The target is a regulatory LuxR family protein from the Terrabacteria group, possibly a single domain of it.

Target sequence: MVTLLQGRAVDPHLAADAWAEPEPLTDRERRVLRLAGDGLSNGEIAGELHLSEGTVRNYLSEAMSKVGAPNGVAAAYRKARDRGWL

Starting nanobody, numbered sequentially along the chain: QVQLVESGGGVVQPGRSLRLSCAASGSISSIIRMGWYRQAPGKQRELVASISVRYGYTNYADSVKGRFTISRDNSKNTMYLQMNSLKPEDTAVYYCYAIVPLSGSGGFGQNERYWGQGTQVTVSS

Predicted starting complex, target first:
């Protein structure tokens, strides 16, 4: 239910956040962030995606910036998941 | 300690399907990710597909996208790889693997990998 917001079926704060214009994650950034959210190291992510560790690190940094969660990968992962960006 | 046992391999004609199973036992509550690697003769072991235990996110090698599907049983003890439209290039030994976080060993972000013994898949006319 999405209304102005007679019930509690949709959190108005989530709806408002969903209408903000966040920079979308690319496919590579999303995949890297998902694997990081599982608890894989950068080396393990690199192996899963056939990338170098440096490239993985760059994608994580970019994903964190785009998500707006400078407090670390775990926070970025949680925010992106809660927003449906993963 | 996690033990992994693969099954479902065999010899099939091109274009046919097989379903691989991987049964996990032991300390399985700690598994964070499971998947399949394969190794063809003379080649390095390569990722085929993997799945997040907690979140269900999947990852596929480009060579199998659209043909292979990884899934897990709701009971959480068995993982499957449905392999459709098999090609001779898919011929390999398929290894189930599981990733478990190291506990108490002092490694930051360190995980341990457990491997099955492998099951042969041969695609030939």
């Amino acid at each position: 239910m999405v209304t102005l917001l007679q019930g509690r079926a949709v959190d108005p704060h989530l709806a408002a956040d969903a209408w903000a214009e966040p920079e979308p994650l690319t496919d590579r950034e999303r995949r890297v962030l998902r694997l990081a959210g599982d608890g894989l190291s950068n080396g393990e992510i690199a192996g899963e995606l056939h990338l170098s560790e440096g490239t993985v690190r760059n994608y994580l940094s970019e994903a964190m910036s785009k998500v707006g969660a400078p407090n670390g990968v775990a926070a970025a992962y949680r925010k992106a998941r809660d927003r449906g960006w993963l | 300690q996690v033990q992994l046992v693969e099954s479902g391999g065999g010899v099939v004609q091109p274009g046919r399907s097989l379903r691989l199973s991987c049964a996990a036992s032991g300390s399985i509550s700690s598994i964070i990710r499971m998947g399949w690697y394969r190794q063809a003769p003379g080649k390095q072991r390569e990722l085929v597909a993997s799945i997040s235990v907690r979140y269900g996110y999947t990852n596929y090698a480009d060579s199998v996208k659209g043909r292979f599907t990884i899934s897990r049983d709701n009971s959480k003890n068995t993982m499957y790889l449905q392999m459709n439209s098999l090609k001779p290039e898919d011929t390999a030994v398929y290894y189930c693997y599981a990733i478990v976080p190291l506990s108490g060993s002092g490694g930051f972000g360190q995980n341990e990998r457990y491997w099955g013994q492998g099951t042969q898949v041969t695609v030939s006319s």

All structures and outcomes here come from computation, not from measurement.

The first design changed N59Y in the binder's CDR2, and predicted binding got worse. N59 had hydrogen-bonded to the target's E48, including its backbone. Tyrosine lay against the target's R31 and L49 instead, and the binder's S50 also lost its hydrogen bond to E48. The new packing apparently did not pay for the missing polar contacts.

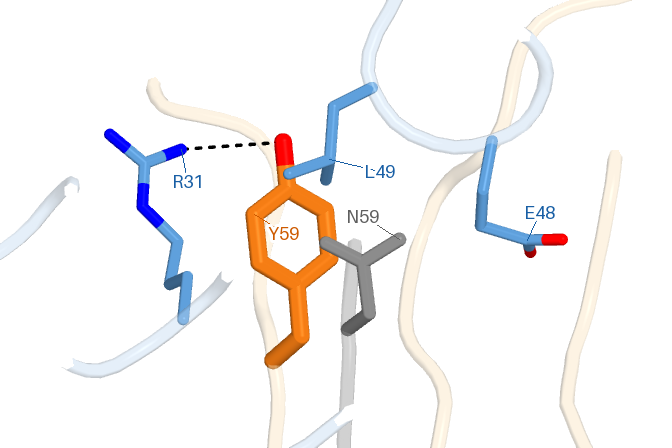
N59Y near the target's R31, E48 and L49, with the old side chain in gray, the new one in orange and target residues in blue. Only one of the repeated predictions is pictured each time, with dashes for its possible hydrogen bonds; some don't hold up in repeat predictions, and the text doesn't count them.

The Y57L mutation, also in CDR2, severely compromised predicted affinity. Y57 had rested against the target's R34, Y77 and L86, and with leucine the binder could no longer be placed reliably. Leucine is hydrophobic too, but it may lack the reach and flat face that let a ring lie along an arginine.

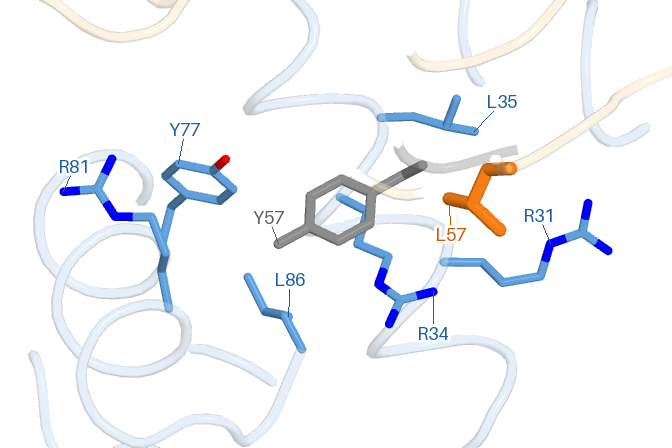
Y57L with the target's R31, R34, L35, Y77, R81 and L86.

With I32N, S52R, N59Y and G109R together, the modelled complex seemed far more loosely bound, and its arrangement was uncertain. I32 in CDR1 and G109 in CDR3 had only grazed the target, whereas S52 in CDR2 had hydrogen-bonded to the target's D38. N59Y had already hurt on its own, but the blame could not be divided among the four changes.

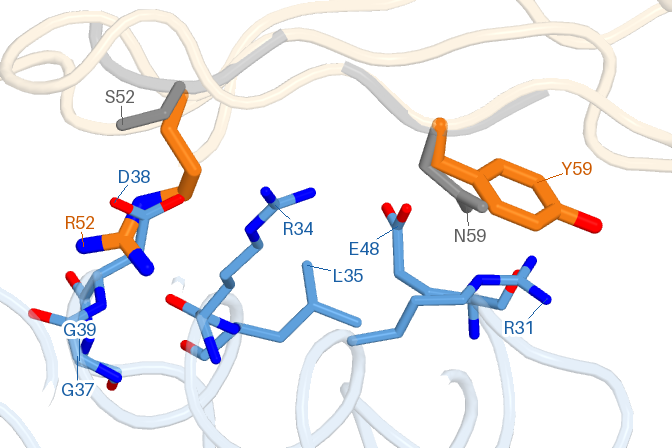
N59Y and S52R laid onto the earlier design's pose, near the target's R31, R34, D38 and E48.

Combining I32D, Y55D, Y57W and G109S probably impaired binding, and by a wide margin. No dependable binding mode emerged. The design replaced both CDR2 tyrosines, including Y55, which had packed against the target's Y77 and R81 and hydrogen-bonded to R81. It also put an acid at position 32, near the target's D38. Repulsion there was one possible cause, though this design could not single it out.

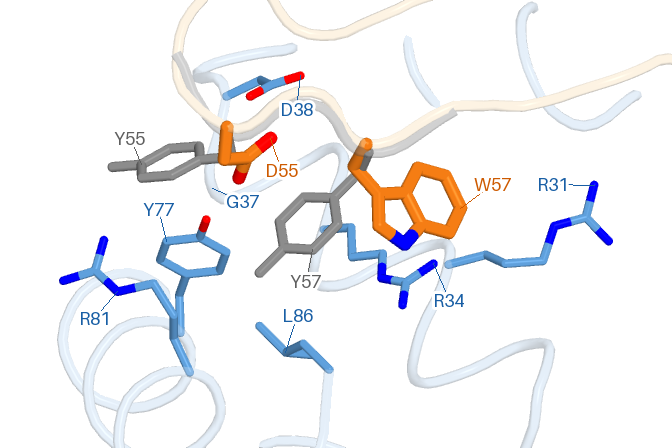
Y57W and Y55D laid onto the earlier design's pose, near the target's R34, D38, Y77 and R81.

When it came to Y55D, Y57W, Y97N and F108H, predicted binding got better. D55 gave up the tyrosine's contacts for a salt bridge with the target's R34, although it also sat near the like-charged D38. W57 spread its larger ring over the target's R31, R34 and L35, a helical surface where arginine stems and a leucine suit an aromatic partner. In CDR3, N97 lost the hydrogen bond Y97 had made to the target's E48, and position 108 made no lasting contact before or after.

No one change could take the credit. Y55D and Y57W had also appeared in the previous design, so their companions evidently mattered. All four changes were carried forward in what became the best design so far.

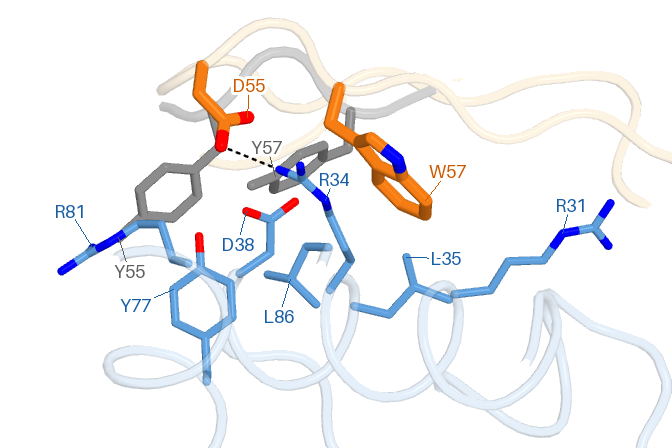
Y57W and Y55D with the target's R31, R34, L35, D38, Y77 and R81.

The I99M mutation in CDR3 left predicted affinity about the same. Methionine packed against the target's L40 as isoleucine had, and the binder's R33 picked up some packing against D38. One hydrophobic side chain seemed to stand in for another, and the change was not kept.

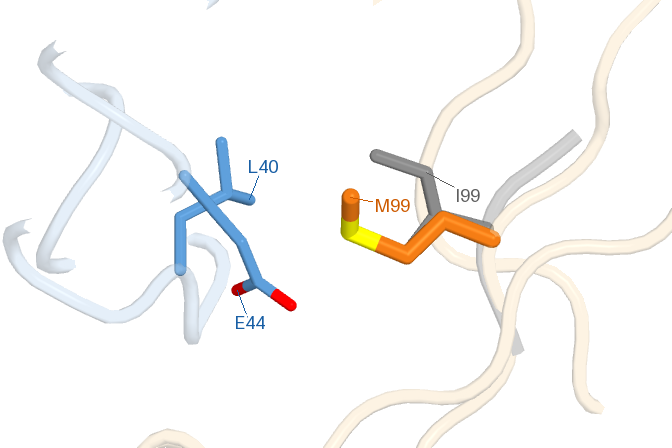
I99M with the target's L40 and E44.

With S52L, the complex seemed much more loosely bound in the prediction, which found no convincing placement for the binder. Leucine cannot reproduce serine's hydrogen bond to the target's D38, and it probably pushed nonpolar bulk against that charged group.

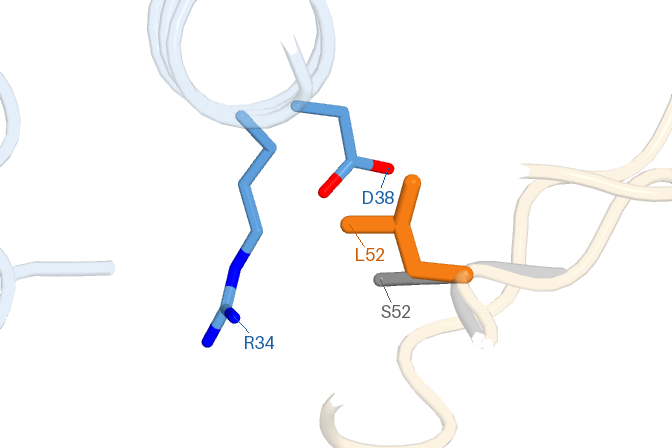
S52L laid onto the earlier design's pose, beside the target's R34 and D38.

Together, I32R, S50Y, D55E and W57Y probably impaired binding badly. The predicted structure was too uncertain to show new contacts. D55E kept its charge, and W57Y restored a residue that had bound in the starting model. S50Y, however, put a large ring where a small hydroxyl had bonded to the target's E48, and I32R added a long, charged side chain at the edge of the interface. Crowding was plausible, but its source was unresolved.

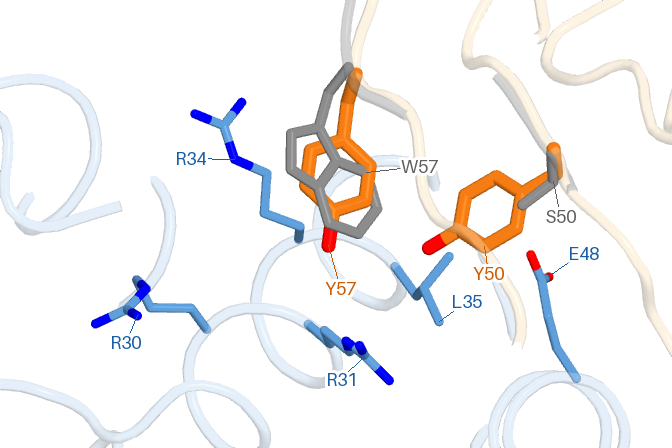
W57Y and S50Y laid onto the earlier design's pose, near the target's R31, R34, L35 and E48.

As for W57E, N59Y, I99W and R113K, predicted binding got far worse, with no trustworthy docked structure. Glutamate might seem a good match for the target's R31 and R34, but it removed the ring that had covered them and L35. I99W added considerable bulk beside the target's L40, while N59 and CDR3's R113 had been making only light contact. Several of these changes could have contributed.

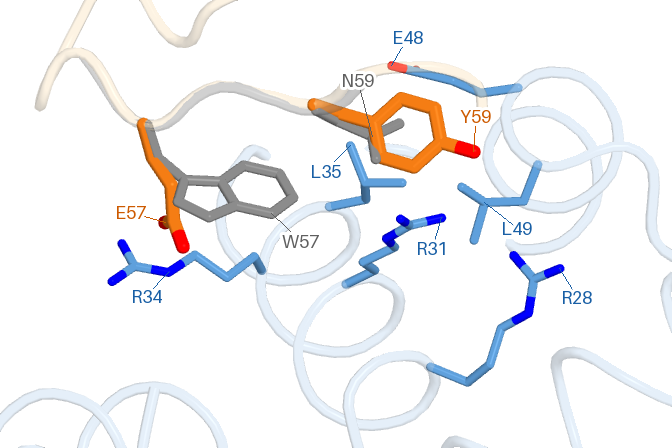
N59Y and W57E laid onto the earlier design's pose, near the target's R31, R34, L35 and E48.

The N111M mutation in CDR3 sharply compromised predicted affinity and left the binder's position in doubt. N111 had hydrogen-bonded to the backbone of the target's G39, in a loop, and to E44, which it also packed against. Methionine has no amide to make those bonds, so polar contacts probably anchored this part of CDR3.

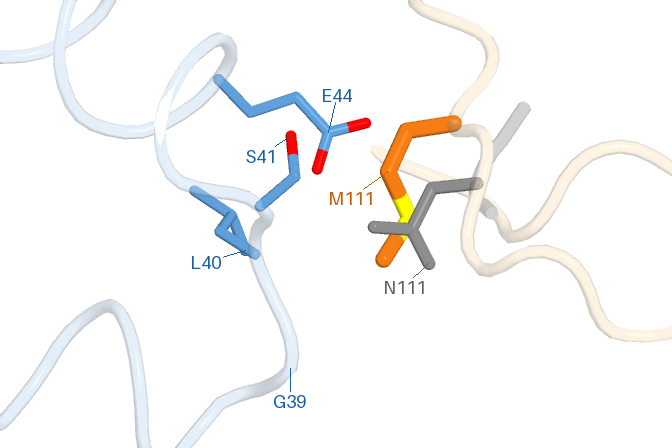
N111M with the target's G39, L40, S41 and E44.

With R33K in CDR1, the modelled complex seemed far more loosely bound and had no well-defined arrangement. R33 had formed salt bridges with the target's D38 and E48 while packing against L35 and L40. Lysine kept the positive charge, so charge alone was evidently not enough. Arginine's broad, flat guanidinium group can bond in several directions, which probably let it serve both acids.

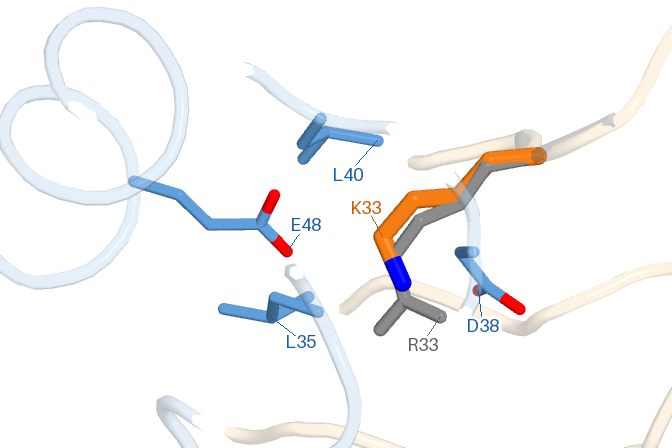
R33K laid onto the earlier design's pose, among the target's L35, D38, L40 and E48.

D55Y probably made little difference to binding. The restored tyrosine lost the salt bridge to the target's R34, escaped the nearby charge of D38 and recovered its contacts with Y77 and R81. The binder's W57 traded the target's R31 and L35 for L86. The two arrangements looked about equally good, suggesting that aspartate was not essential to the earlier gain. D55 stayed in the best design so far.

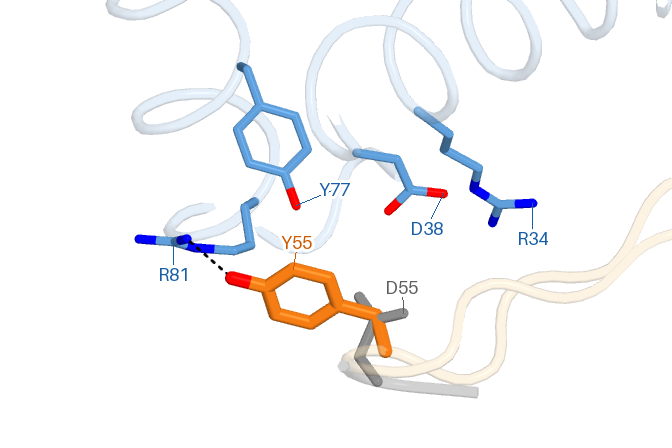
D55Y with the target's R34, D38, Y77 and R81.

When it came to S52E, predicted binding got much worse, and the binder could not be docked with any certainty. The change replaced a hydrogen-bond donor to the target's D38 with a longer, negatively charged side chain. Repulsion and crowding were both likely.

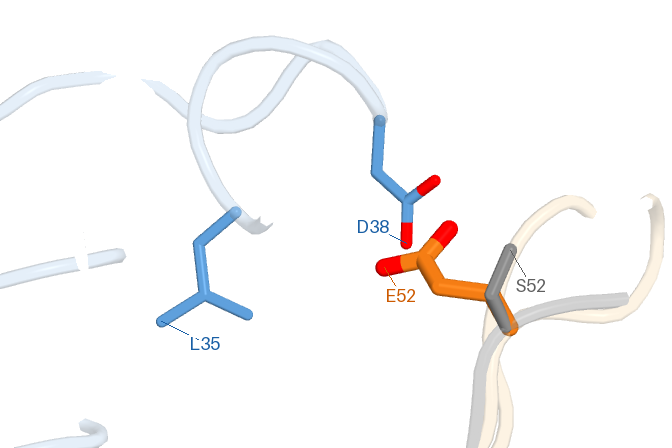
S52E laid onto the earlier design's pose, beside the target's L35 and D38.

The R33Y mutation heavily compromised predicted affinity. Tyrosine still packed against the target's L35 and L40, as well as D38, but the salt bridges were gone and the binder's S50 lost its bond to E48. New hydrogen bonds from the binder's Y37 to the target's E48, and from the binder's D55 to the target's Y77, did not compensate. Taken with R33K, this suggested that the site needed arginine's charge and shape together.

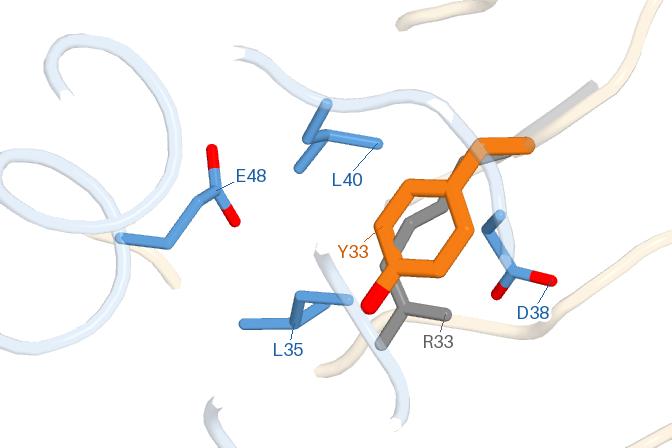
R33Y with the target's L35, D38, L40 and E48.

With S52R alone, the predicted complex seemed far more loosely bound, and no reliable structure came out. Arginine could in principle have replaced serine's hydrogen bond to the target's D38 with a salt bridge. But nonpolar, acidic and basic replacements had now all fared badly, and all were larger than serine. Lack of room was the simplest inference.

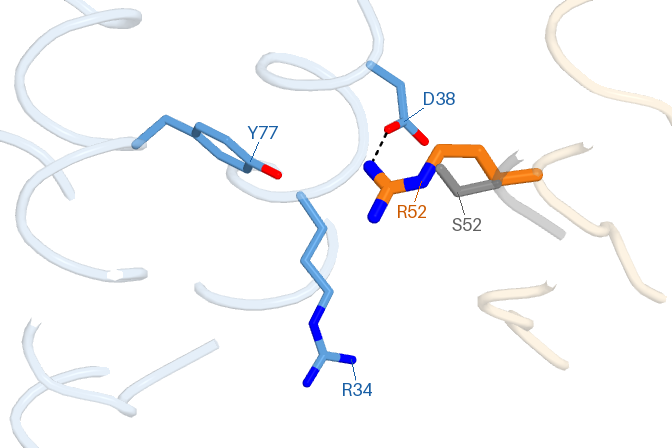
S52R with the target's R34, D38 and Y77.

The combination of R33H, D55W, W57E and N111Q probably impaired binding severely, leaving the binding mode unresolved. It removed the arginine between the target's D38 and E48, the salt bridge to R34 and the ring over R31, R34 and L35. It also lengthened the amide that reached G39 and E44. Positions 33, 57 and 111 had each proved sensitive alone, so there were several likely causes.

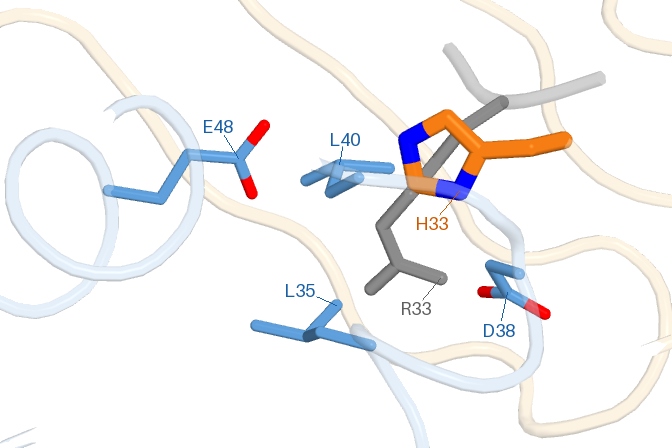
R33H laid onto the earlier design's pose, among the target's L35, D38, L40 and E48.

When it came to I99V, predicted binding got better. The smaller valine lost isoleucine's packing against the target's L40 and only brushed E44, so the benefit seemed to arise elsewhere. The binder's G109 formed a backbone-to-backbone hydrogen bond with the target's G39, N59 regained a hydrogen bond to E48, and R113 packed against E44. Trimming the side chain may have let CDR3 settle closer, which methionine would not have allowed. V99 was carried forward.

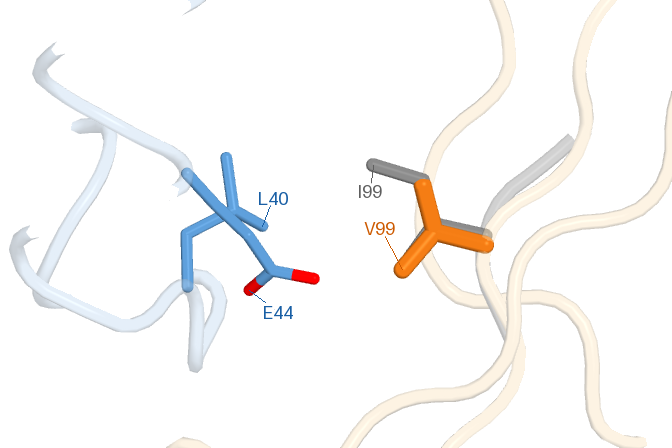
I99V with the target's L40 and E44.

The R113N mutation boosted predicted affinity. R113 had been packing against the target's E44 and forming a salt bridge with it, and asparagine made a hydrogen bond to it instead. Elsewhere, the binder's I32 gained packing against the target's G39, and the binder's R54 against Y77. The local contacts did not explain why losing a salt bridge helped, though a shorter side chain may have allowed a better overall fit. The change was kept.

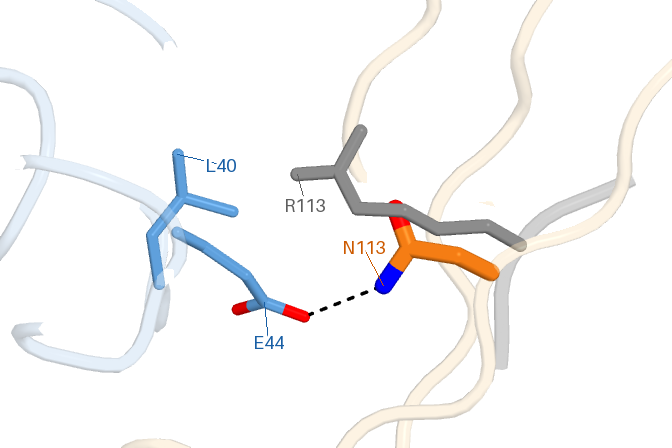
R113N with the target's L40 and E44.

That design was the best overall, carrying Y55D, Y57W, Y97N, I99V, F108H and R113N. Its interface was modelled with confidence, and it was predicted to bind far better than the starting nanobody.

Final sequence: QVQLVESGGGVVQPGRSLRLSCAASGSISSIIRMGWYRQAPGKQRELVASISVRDGWTNYADSVKGRFTISRDNSKNTMYLQMNSLKPEDTAVYYCNAVVPLSGSGGHGQNENYWGQGTQVTVSS

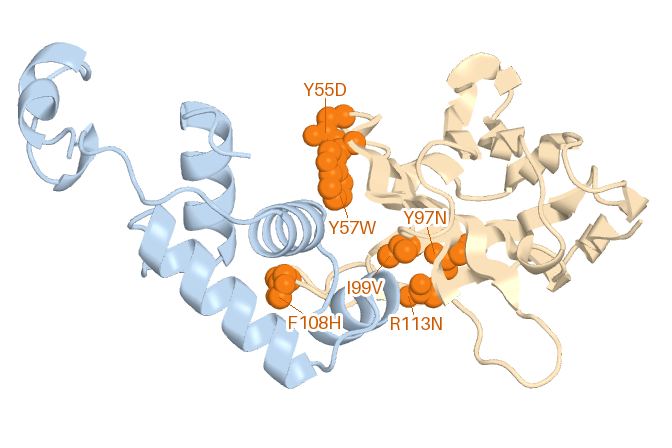
The whole final complex, with the target in pale blue, the binder in pale orange and side chains that differ from the start as orange spheres.

For this target, the predictions favored a binder built around the acidic residues D38, E44 and E48. Arginine at binder position 33 bridged D38 and E48 while packing against L35 and L40. Small polar side chains surrounded it, with S52 bonding to D38, and S50 and N59 to E48. The binder's R54 also paired with D38 in the final model, though it was never varied. In CDR3, asparagines at 111 and 113 suited the target's E44, with N111 also reaching the G39 backbone, and a compact valine did best at 99.

Along the target's R31, R34 and L35, the predictions favored a large aromatic ring at binder position 57. Position 55 was more forgiving, accepting either an aspartate facing the target's R34 or a tyrosine facing Y77 and R81.

The predictions argued against replacing R33, even with lysine, and against enlarging S52, swapping N59 for tyrosine, or losing the ring at 57 or the amide at 111. Opposite charges were no guarantee of a gain, and fitting the available space appeared to matter at least as much.